# Reworking a Nanobody Against a DUF1918 Protein, One Replacement at a Time

The target is a DUF1918 domain-containing protein from a *Microthrixaceae* bacterium; DUF marks a domain whose function is unknown.

Target sequence: MASESAPSTFKAHQKVVAAVDLPDVPAGTRGKVMMRTGFSWIRYRVRFDNGVEVPWLDDRHLVAVGEYEAPAEEAGEPTGAGA

The binder is a nanobody, a single antibody domain that usually grips its target with three loops, CDR1 to CDR3. Residues are counted straight along each chain, not by an antibody numbering scheme.

Starting design: QVQLVESGGGLVQAGDSLRLSCAASGRTSSHNPRGWFRQALGKEREFVAVIIAVNGRTYYTDSVKGRFTISRDNAKNTVYLQMNSLKPEDTAVYYCAREPLYTSYPPGSEAAYDYWGQGTQVTVSS

Modelled complex:
Amino acid sequence: MASESAPSTFKAHQKVVAAVDLPDVPAGTRGKVMMRTGFSWIRYRVRFDNGVEVPWLDDRHLVAVGEYEAPAEEAGEPTGAGA
Amino acid sequence: QVQLVESGGGLVQAGDSLRLSCAASGRTSSHNPRGWFRQALGKEREFVAVIIAVNGRTYYTDSVKGRFTISRDNAKNTVYLQMNSLKPEDTAVYYCAREPLYTSYPPGSEAAYDYWGQGTQVTVSS
Repeated sequence: MASESAPSTFKAHQKVVAAVDLPDVPAGTRGKVMMRTGFSWIRYRVRFDNGVEVPWLDDRHLVAVGEYEAPAEEAGEPTGAGA
Repeated sequence: QVQLVESGGGLVQAGDSLRLSCAASGRTSSHNPRGWFRQALGKEREFVAVIIAVNGRTYYTDSVKGRFTISRDNAKNTVYLQMNSLKPEDTAVYYCAREPLYTSYPPGSEAAYDYWGQGTQVTVSS
């Protein structure tokens, strides 16, 4: 059976965290939702605590403050076995 | 450098199931979303499914909901597409692709994907 996940949504002015590295914003940086827009694709502009604003964000990029888990150190490659 | 390699395609009959695999290698992060597109003969390539690495959420095109399941095995850096109740209209070359960590495009937009596999043929006979 296929499963389908509902997207996370955030309120205007909600505190959020960058879940991944974004332009000039390291993962883990806290920010505040400045604008929520869209109908079929809900997206956000967030001002991060480092002073950077990033547009076009959604639940691929953001988590609620209490939900952030720092990644283990950038171990981007598993044991090197690909393909 | 990132490489994506699809496998698992083949010829099956309507109603059958098939499972595709997409193994990633190189310095790709476990945080990059990975998805599947397909292109039938004479048609434009279309989005099929994507799994968001950060939170595990999945998105599907309407025509495959309830029949296809995308999943990820982080230990193997491999994404799967389980295709059940296959129909002749599912016949296509299936491509694995990945999104960068940041994109200004909505989920499922082909323009967002920066690396693509070579594709694997799935043929569903009536």

Every structure and every binding outcome below comes from computer prediction; nothing was measured in an assay.

In the starting pose, CDR3 does much of the work. The binder's Y102 sits among the target's L22, P23, V54 and L57, and its side chain hydrogen-bonds to the backbone of P55. Nearby, L101 rests on V20, S104 on W56, and P106 and P107 on W41. E99 forms a salt bridge with the target's R60, and the backbone of Y105 hydrogen-bonds to the same residue. From CDR2, R57 pairs with the target's D59 and lies against S5, A6 and P7, while N55 bonds to the backbone of D59. CDR1 adds H31 on V20 and P71, and R27 near E77.

Each mutant below carries two replacements and is compared with the parent, meaning the best design so far. A mutant becomes the new parent only if it is predicted to bind better.

## 1. G26I + R57K

G26, in CDR1, had no steady contact with the target. R57, in CDR2, made the salt bridge to D59 and also lay against S5, A6 and P7.

The binder was altered by G26I and R57K, and its predicted grip on the target was thereby kept about as it was. The starting design remained the parent. I26 only brushed G76 and E77. K57 kept the salt bridge but lost its contacts with S5, A6 and P7. Lysine is positively charged like arginine, which probably explains why the swap was tolerated.

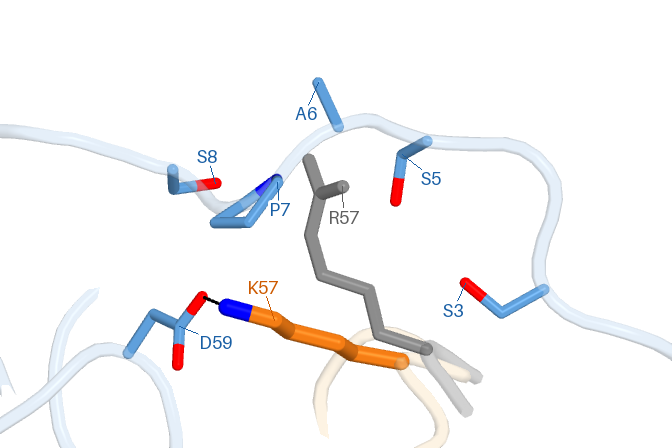
R57K beside the target's S3, S5, A6, P7, S8 and D59, with the old side chain gray, the new one orange and the target's residues blue. Dashes in these pictures mark polar contacts in a single prediction; a bond that most other predictions lack is treated as absent in the text.

## 2. Y105H + P106V

These neighbors sit in CDR3. Y105 held R60 through its backbone, and P106 rested on the target's W41.

As a result of Y105H and P106V, predicted affinity decreased, and the parent was unchanged. The model could not settle on a reliable placement for either new residue, so there are no trustworthy contacts from which to draw a reason. Nor can the loss be assigned to one replacement.

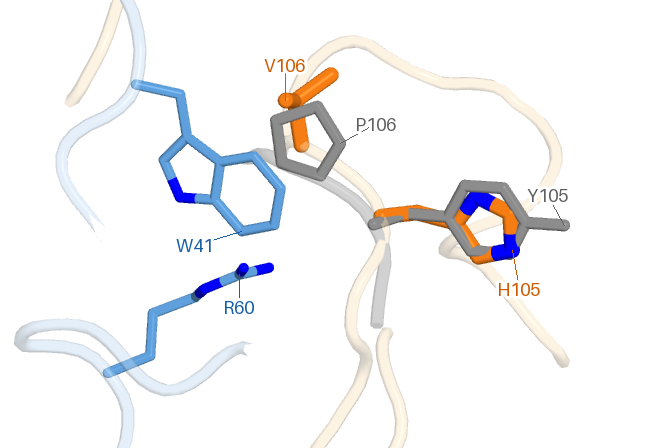
Y105H and P106V laid onto the earlier design's pose, near the target's W41 and R60.

## 3. L101Q + P107Q

L101 packed its greasy side chain on V20, while P107 touched W41 and R60. Both became glutamine, which is polar and uncharged.

For the binder in complex with the target, the L101Q and P107Q variant was predicted to be an affinity-reducing change, so it was not carried forward. Again, neither new residue could be positioned with confidence. A plausible cost is the polar amide that replaced leucine's oily surface opposite V20, but P107Q may have contributed as much.

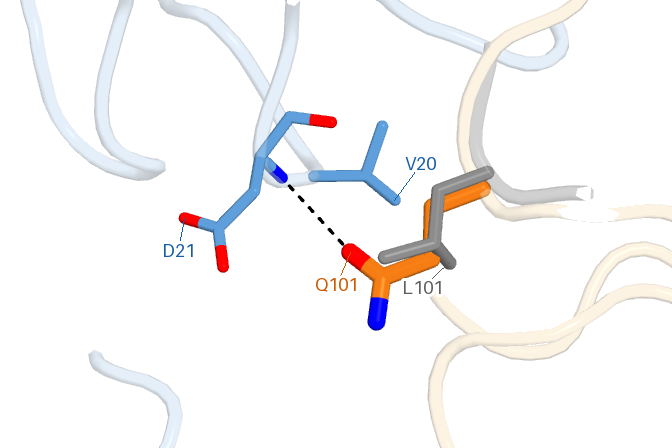
L101Q beside the target's V20 and D21.

## 4. S29T + P106A

S29, in CDR1, had no steady partner on the target. P106 was the CDR3 residue resting on W41.

Checked in silico, S29T with P106A looked like a binder downgrade, and the parent stayed in place. T29 made only a light contact with E77. A106 still reached W41, while E99 gained packing on R60, Y102 gained packing on H61, and R57 lost its contact with S5. Alanine is small, so it may cover the broad tryptophan less well.

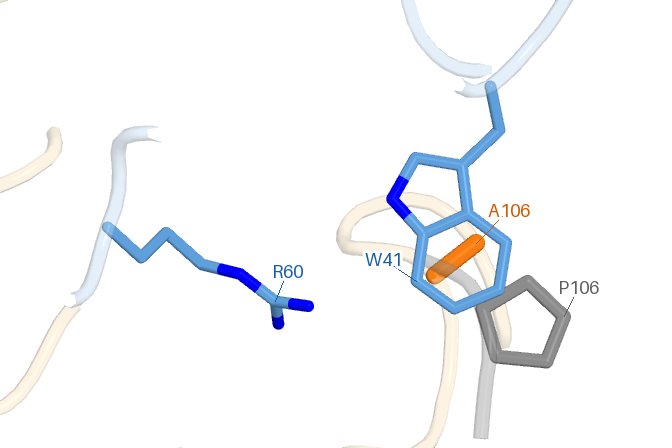
P106A beside the target's W41 and R60.

## 5. Y102E + Y105L

Y102 was the aromatic residue nestled among L22, P23, V54 and L57, with its side chain bonded to the backbone of P55. Y105 contributed the backbone hydrogen bond to R60.

The binder was altered by Y102E and Y105L, and its predicted grip on the target was thereby loosened by a large margin. The parent was retained. Neither replacement had a dependable predicted position. Glutamate brings a negative charge to a mostly nonpolar patch, a likely source of trouble, though Y105L could share the blame.

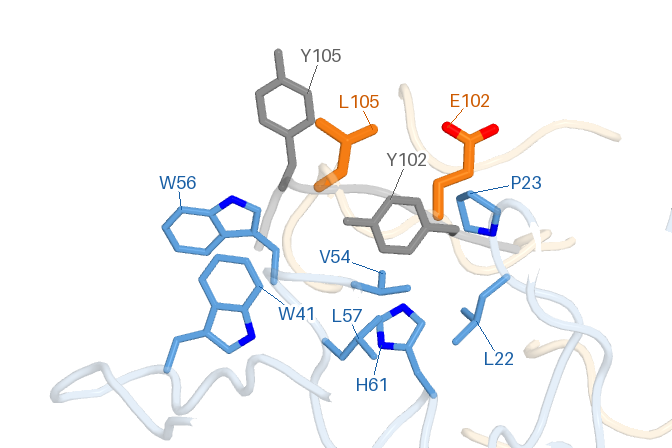
Y102E and Y105L near the target's L22, P23, W41, V54, W56, L57 and H61.

## 6. H31R + S104K

H31, in CDR1, packed on V20 and P71. S104, in CDR3, made a small contact with W56. Both positions received long, positively charged side chains.

As a result of H31R and S104K, predicted affinity increased greatly, and this mutant became the new parent. R31 kept its contacts with V20 and P71 and added hydrogen bonds to the backbone of A19 and E69. K104 stayed on W56. The extra reach and hydrogen-bonding capacity of arginine probably helped, and lysine's longer chain can cover more of a tryptophan than serine can. The pair was tested together, so the gain cannot be divided between them.

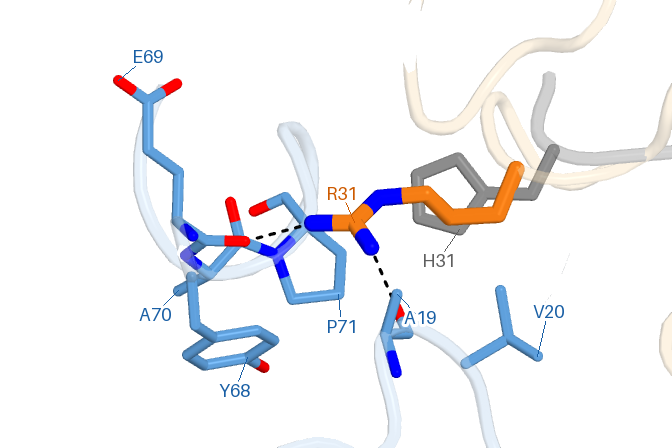
H31R beside the target's A19, V20, Y68, E69, A70 and P71.

## 7. Y102W + Y105K

Y102 still occupied the patch formed by L22, P23, V54 and L57, bonded to the backbone of P55. Y105 still held R60 through its backbone.

For the binder in complex with the target, the Y102W and Y105K variant was predicted to be an affinity-reducing change, and the parent from trial 6 stood. Yet W102 kept the old contacts and added P55, W56 and H61, while still bonding to the backbone of P55. K105 also preserved its backbone bond to R60. The contacts therefore do not explain the loss; a longer contact list did not mean a better predicted binder.

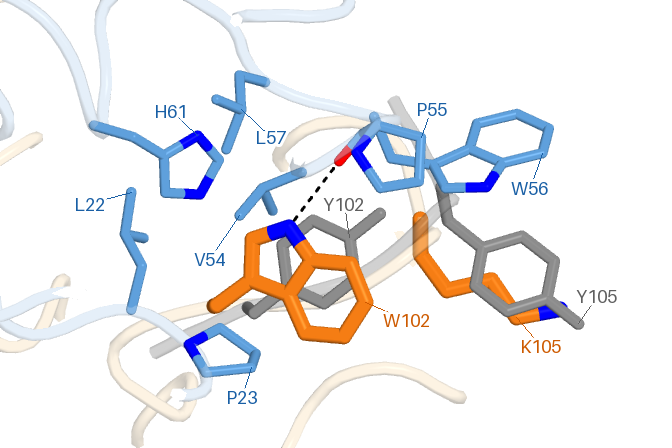
Y102W and Y105K near the target's L22, P23, V54, P55, W56, L57 and H61.

## 8. Y105S + P106A

This mutant trimmed both neighbors: Y105, with its backbone bond to R60, and P106, resting on W41.

Checked in silico, Y105S with P106A looked like a binder downgrade, and the parent did not change. S105 retained the backbone bond, A106 still touched W41, and Y102 even gained packing on W56. Both new side chains are smaller, so lost bulk is a reasonable suspect, but which position mattered more is unresolved.

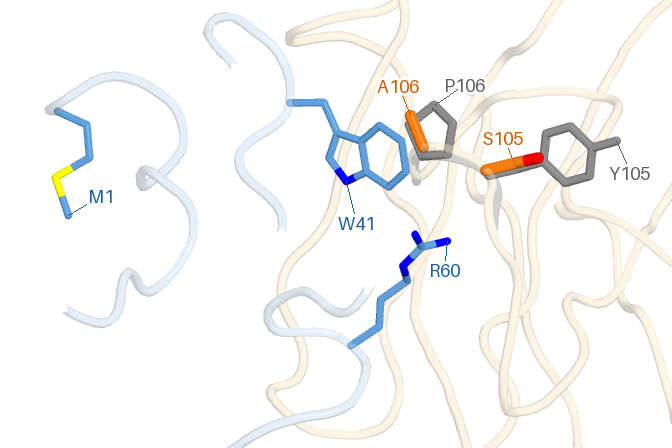
Y105S and P106A near the target's M1, W41 and R60.

## 9. N32H + E99Q

N32, in CDR1, had no steady target contact. E99, in CDR3, formed the salt bridge with R60. Glutamine is nearly the same size as glutamate but carries no charge.

The binder was altered by N32H and E99Q, and its predicted grip on the target was thereby tightened. It became the new parent. Q99 held R60 by a hydrogen bond instead of a salt bridge, H32 still found no steady partner, and P107 lost its packing on W41. On paper, giving up a salt bridge should not help, and the listed contacts do not show why this pair did.

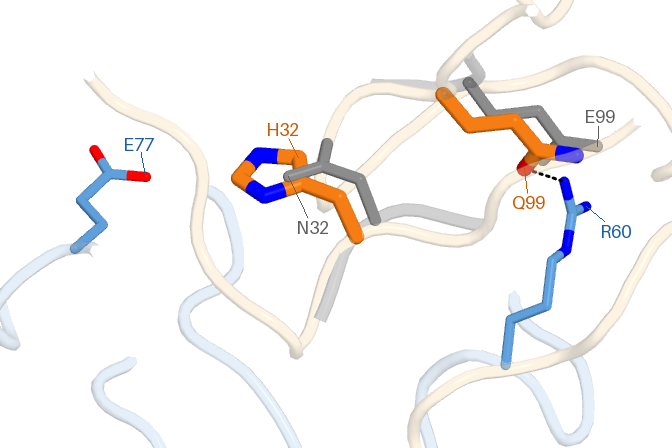
N32H and E99Q near the target's R60 and E77.

## 10. R27S + T28S

Both positions lie in CDR1. In this parent R27 no longer had a steady contact, and T28 only grazed G76.

As a result of R27S and T28S, predicted affinity held about level, so the parent was kept. Neither serine made a steady side-chain contact. With so little contact to lose, a flat result is unsurprising.

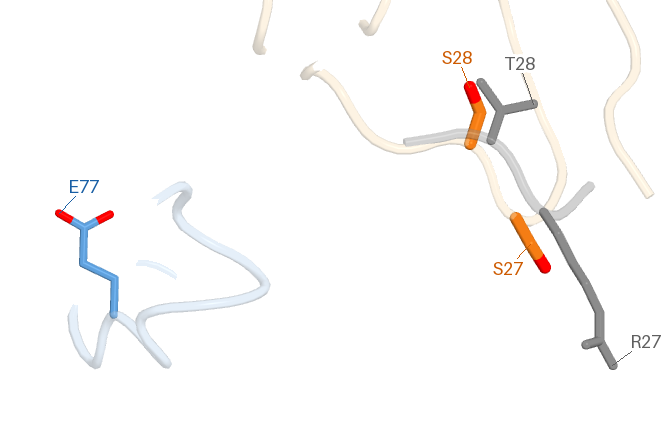
R27S and T28S near the target's E77.

## 11. Y59I + P106K

Y59, in CDR2, lightly touched P7 and D59. P106 rested on W41, the spot where alanine had been tried twice.

For the binder in complex with the target, the Y59I and P106K variant was predicted to be an affinity-enhancing change, and it became the parent. I59 shifted its light contact to A2 and S3. K106 kept packing on W41. Lysine's long chain and positive charge both suit an aromatic surface, which may have helped, but the test does not separate it from Y59I.

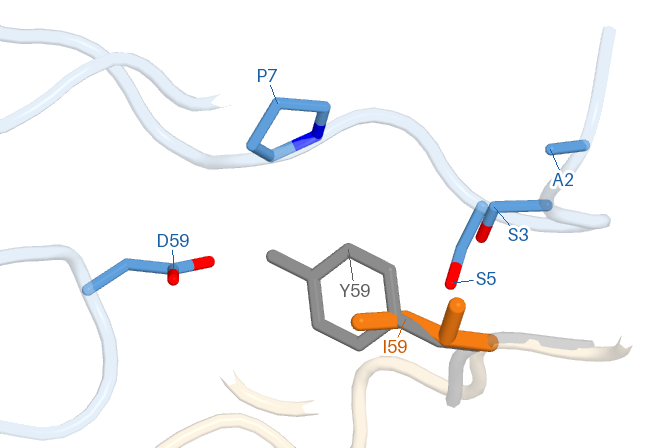
Y59I beside the target's A2, S3, S5, P7 and D59.

## 12. S29D + R57M

S29 lightly touched A75, G76 and E77. R57 packed on S5 and P7 and kept its salt bridge with D59.

Checked in silico, S29D with R57M looked like a binder downgrade, and the parent held its place. D29 had no steady contact, and M57 merely skimmed D59. N55 lost its hydrogen bond to D59, and Y60 lost both its backbone bond to A2 and its packing on E4. Methionine has no charge to offer D59, a likely part of the cost.

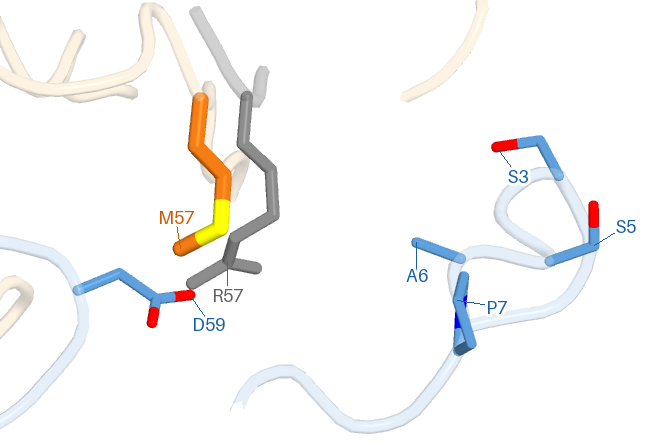
R57M beside the target's S3, S5, A6, P7 and D59.

## 13. I59S + Y105W

I59 had only slight contact with A2 and S3. Y105 still reached R60 through its backbone.

The binder was altered by I59S and Y105W, and its predicted grip on the target was thereby kept about as it was. The parent continued unchanged. S59 brushed E4, W105 preserved the backbone bond to R60, and R57 gained packing on D59. Tryptophan is large and aromatic like tyrosine, which may be why it was accepted at position 105.

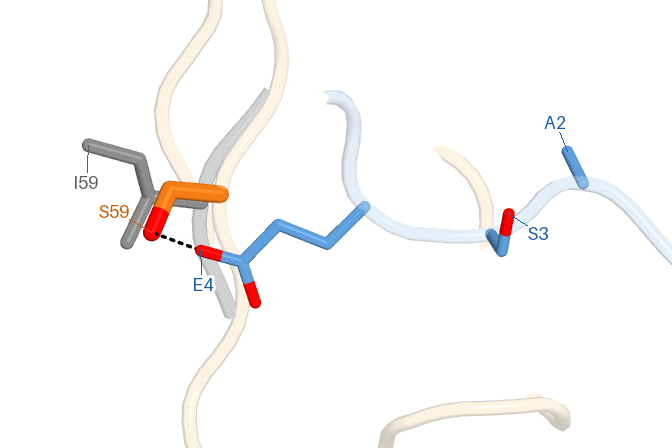
I59S beside the target's A2, S3 and E4.

## 14. R57K + Y102S

R57 paired with D59 and packed on S5 and P7. Y102 filled the patch of L22, P23, V54, W56 and L57, and bonded to the backbone of P55.

As a result of R57K and Y102S, predicted affinity decreased severely, and the parent was not replaced. K57 kept the salt bridge, but S102 only grazed D21, L22, P23 and H61. The whole pose shifted, with V54 of the binder losing R60 and Y60 losing its backbone bond to A2. Since R57K had been tolerated in trial 1, though in another parent, the loss of the large aromatic ring is the likelier cause.

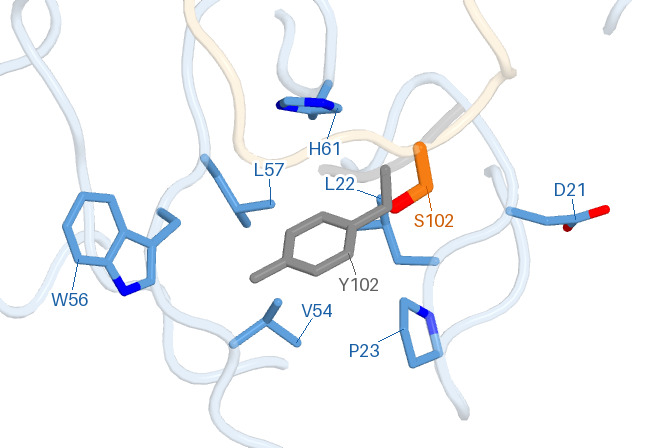
Y102S beside the target's D21, L22, P23, V54, W56, L57 and H61.

## 15. R31N + T103K

R31 was packed on V20. T103, in CDR3, lightly touched W56, R60 and H61.

For the binder in complex with the target, the R31N and T103K variant was predicted to be an affinity-reducing change, leaving the parent as before. N31 still packed on V20, and K103 still grazed W56 and R60. N55 gained a bond to the backbone of D59, while Y60 lost its backbone bond to A2. One possible cost is the new positive charge of K103 close to the target's positively charged R60, but shortening R31 may matter too.

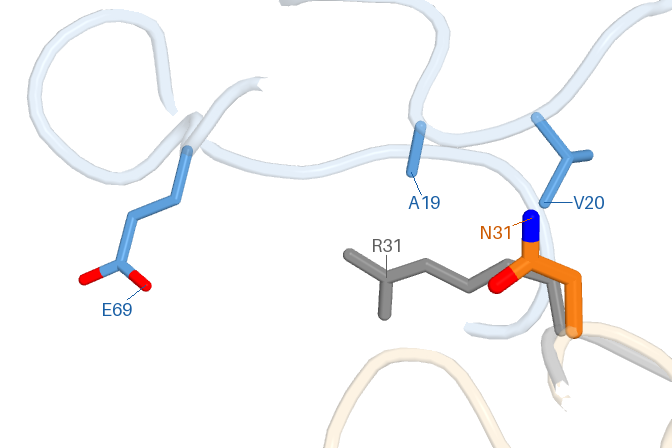
R31N beside the target's A19, V20 and E69.

## 16. G26A + S29P

Both residues sit in CDR1, at the edge of the interface. G26 grazed G76, and S29 grazed A75, G76 and E77.

Checked in silico, G26A with S29P looked like a wash, and the parent stayed. Both positions lost their light contacts, the pose shifted, and Y60 dropped its backbone bond to A2. Contacts this slight were probably worth little to begin with.

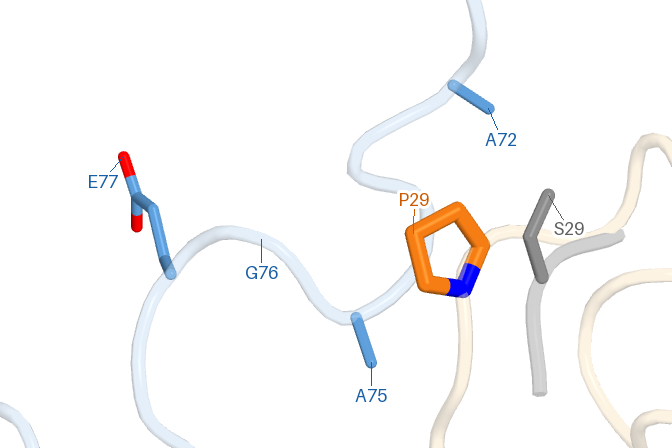
S29P beside the target's A72, A75, G76 and E77.

## 17. T58K + Q99D

T58, in CDR2, held S3 through a backbone hydrogen bond. Q99 was hydrogen-bonded to R60.

The binder was altered by T58K and Q99D, and its predicted grip on the target was thereby loosened, so the parent was kept. D99 formed a salt bridge with R60, R31 bonded to the backbone of E69, and K65 paired with E4. Against those gains, K58 only skimmed S5, the pose shifted, and the backbone bonds from positions 58 and 60 disappeared. The lost hold on S3 is a plausible cost; clearly, the added salt bridges were not enough.

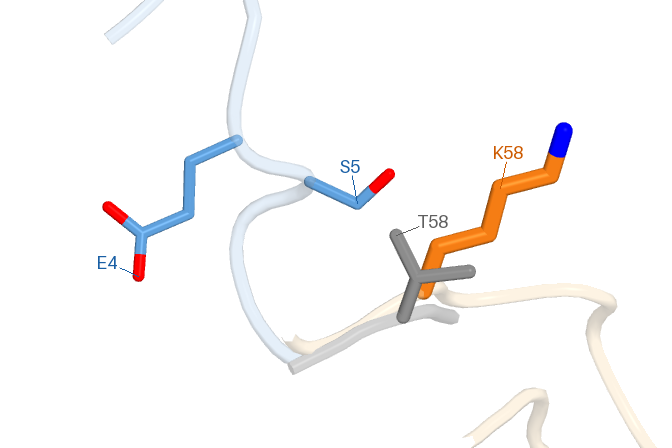
T58K beside the target's E4 and S5.

## 18. I59Y + K104S

This mutant restored the starting residues at two positions. I59 barely reached A2 and S3, while K104 packed on W56.

As a result of I59Y and K104S, predicted affinity decreased, and the parent remained. Y59 packed on M1 and S3 and hydrogen-bonded to D59, so it touched more of the target than isoleucine had. S104 still reached W56, but with a much shorter side chain, which may account for the loss. That would agree with trial 6, where lysine arrived at this position as part of a large gain.

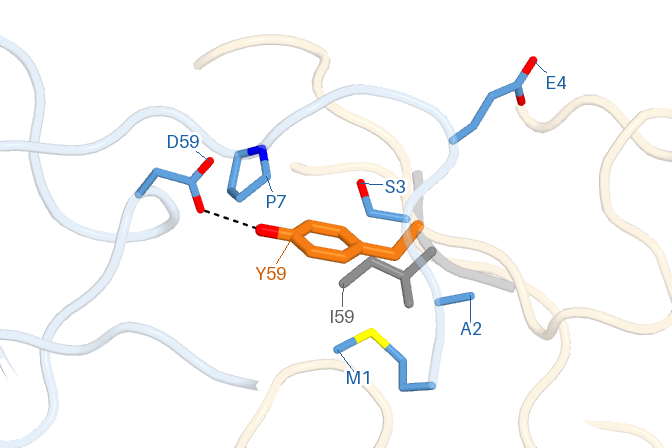
I59Y beside the target's M1, A2, S3, E4, P7 and D59.

## 19. R57N + L101A

R57 again paired with D59 and packed on S5 and P7. L101 packed on V20.

For the binder in complex with the target, the R57N and L101A variant was predicted to be an affinity-reducing change, and the parent was not displaced. N57 made hydrogen bonds to S5 and D59, A101 still touched V20, and Y60 lost its backbone bond to A2. Asparagine is uncharged, so the salt bridge was gone, and alanine offers less nonpolar surface than leucine. Either could have hurt.

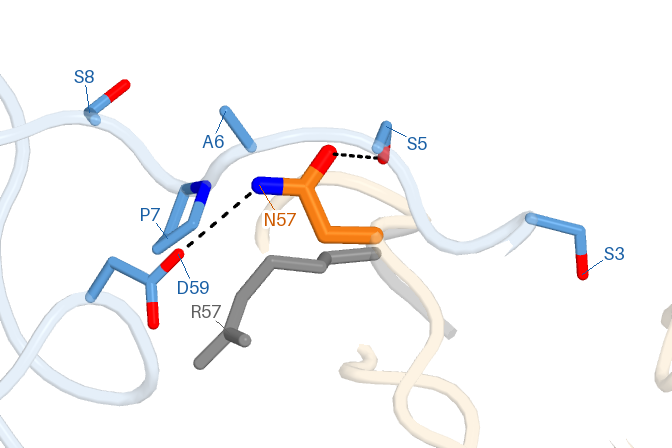
R57N beside the target's S3, S5, A6, P7, S8 and D59.

## The best design

The parent from trial 11 was the overall best, predicted to bind far better than the starting design. It carries H31R, N32H, Y59I, E99Q, S104K and P106K.

Final design: QVQLVESGGGLVQAGDSLRLSCAASGRTSSRHPRGWFRQALGKEREFVAVIIAVNGRTIYTDSVKGRFTISRDNAKNTVYLQMNSLKPEDTAVYYCARQPLYTKYKPGSEAAYDYWGQGTQVTVSS

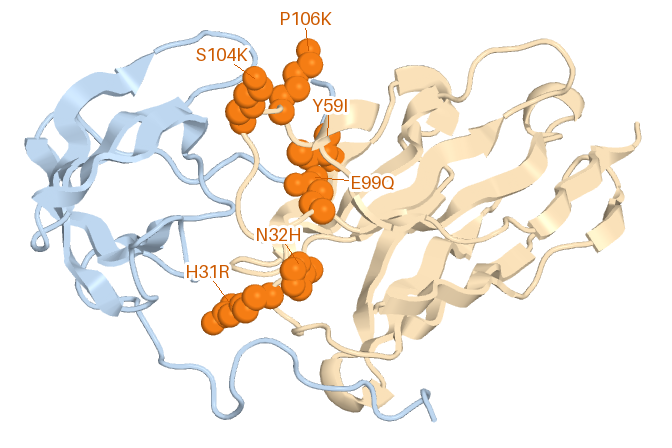
The whole final complex, with the target pale blue, the binder pale orange, and the side chains that differ from the start shown as orange spheres.

## What this target wants from a binder

The predictions favor a large aromatic residue at the center of CDR3. Y102 fits the patch of L22, P23, V54, W56 and L57, and tyrosine is the best choice seen there. Glutamate and serine came with severe losses, and even tryptophan came with a plain one, though always beside a second replacement. At 105, tryptophan was tolerated, while histidine, leucine, lysine and serine all appeared in weaker mutants. The backbone bond to R60 is not sufficient by itself, since it survived in some of those.

Around that center, the target's exposed tryptophans appear to suit long, positively charged side chains: K104 on W56 and K106 on W41. Alanine and valine at 106 appeared only in weaker mutants. Position 101 favors leucine against V20, not glutamine or alanine. At 99, glutamine facing R60 is favored over the charged acids tried, although the contacts do not explain why.

In CDR2, position 57 wants a positive charge facing D59. Arginine is the safe choice and lysine looks acceptable, while methionine and asparagine came with losses. T58 is best left alone, given its backbone bond to S3. Position 59 seems less demanding, as serine did about as well as isoleucine.

In CDR1, arginine at 31 is favored near V20, while positions 26 to 29 tolerated several changes and offer little obvious leverage. What to avoid is acid or a small side chain at 102, loss of charge at 57, and trust in contact counts alone: several weaker mutants gained contacts. Because the replacements came in pairs, each of these preferences remains an inference to test.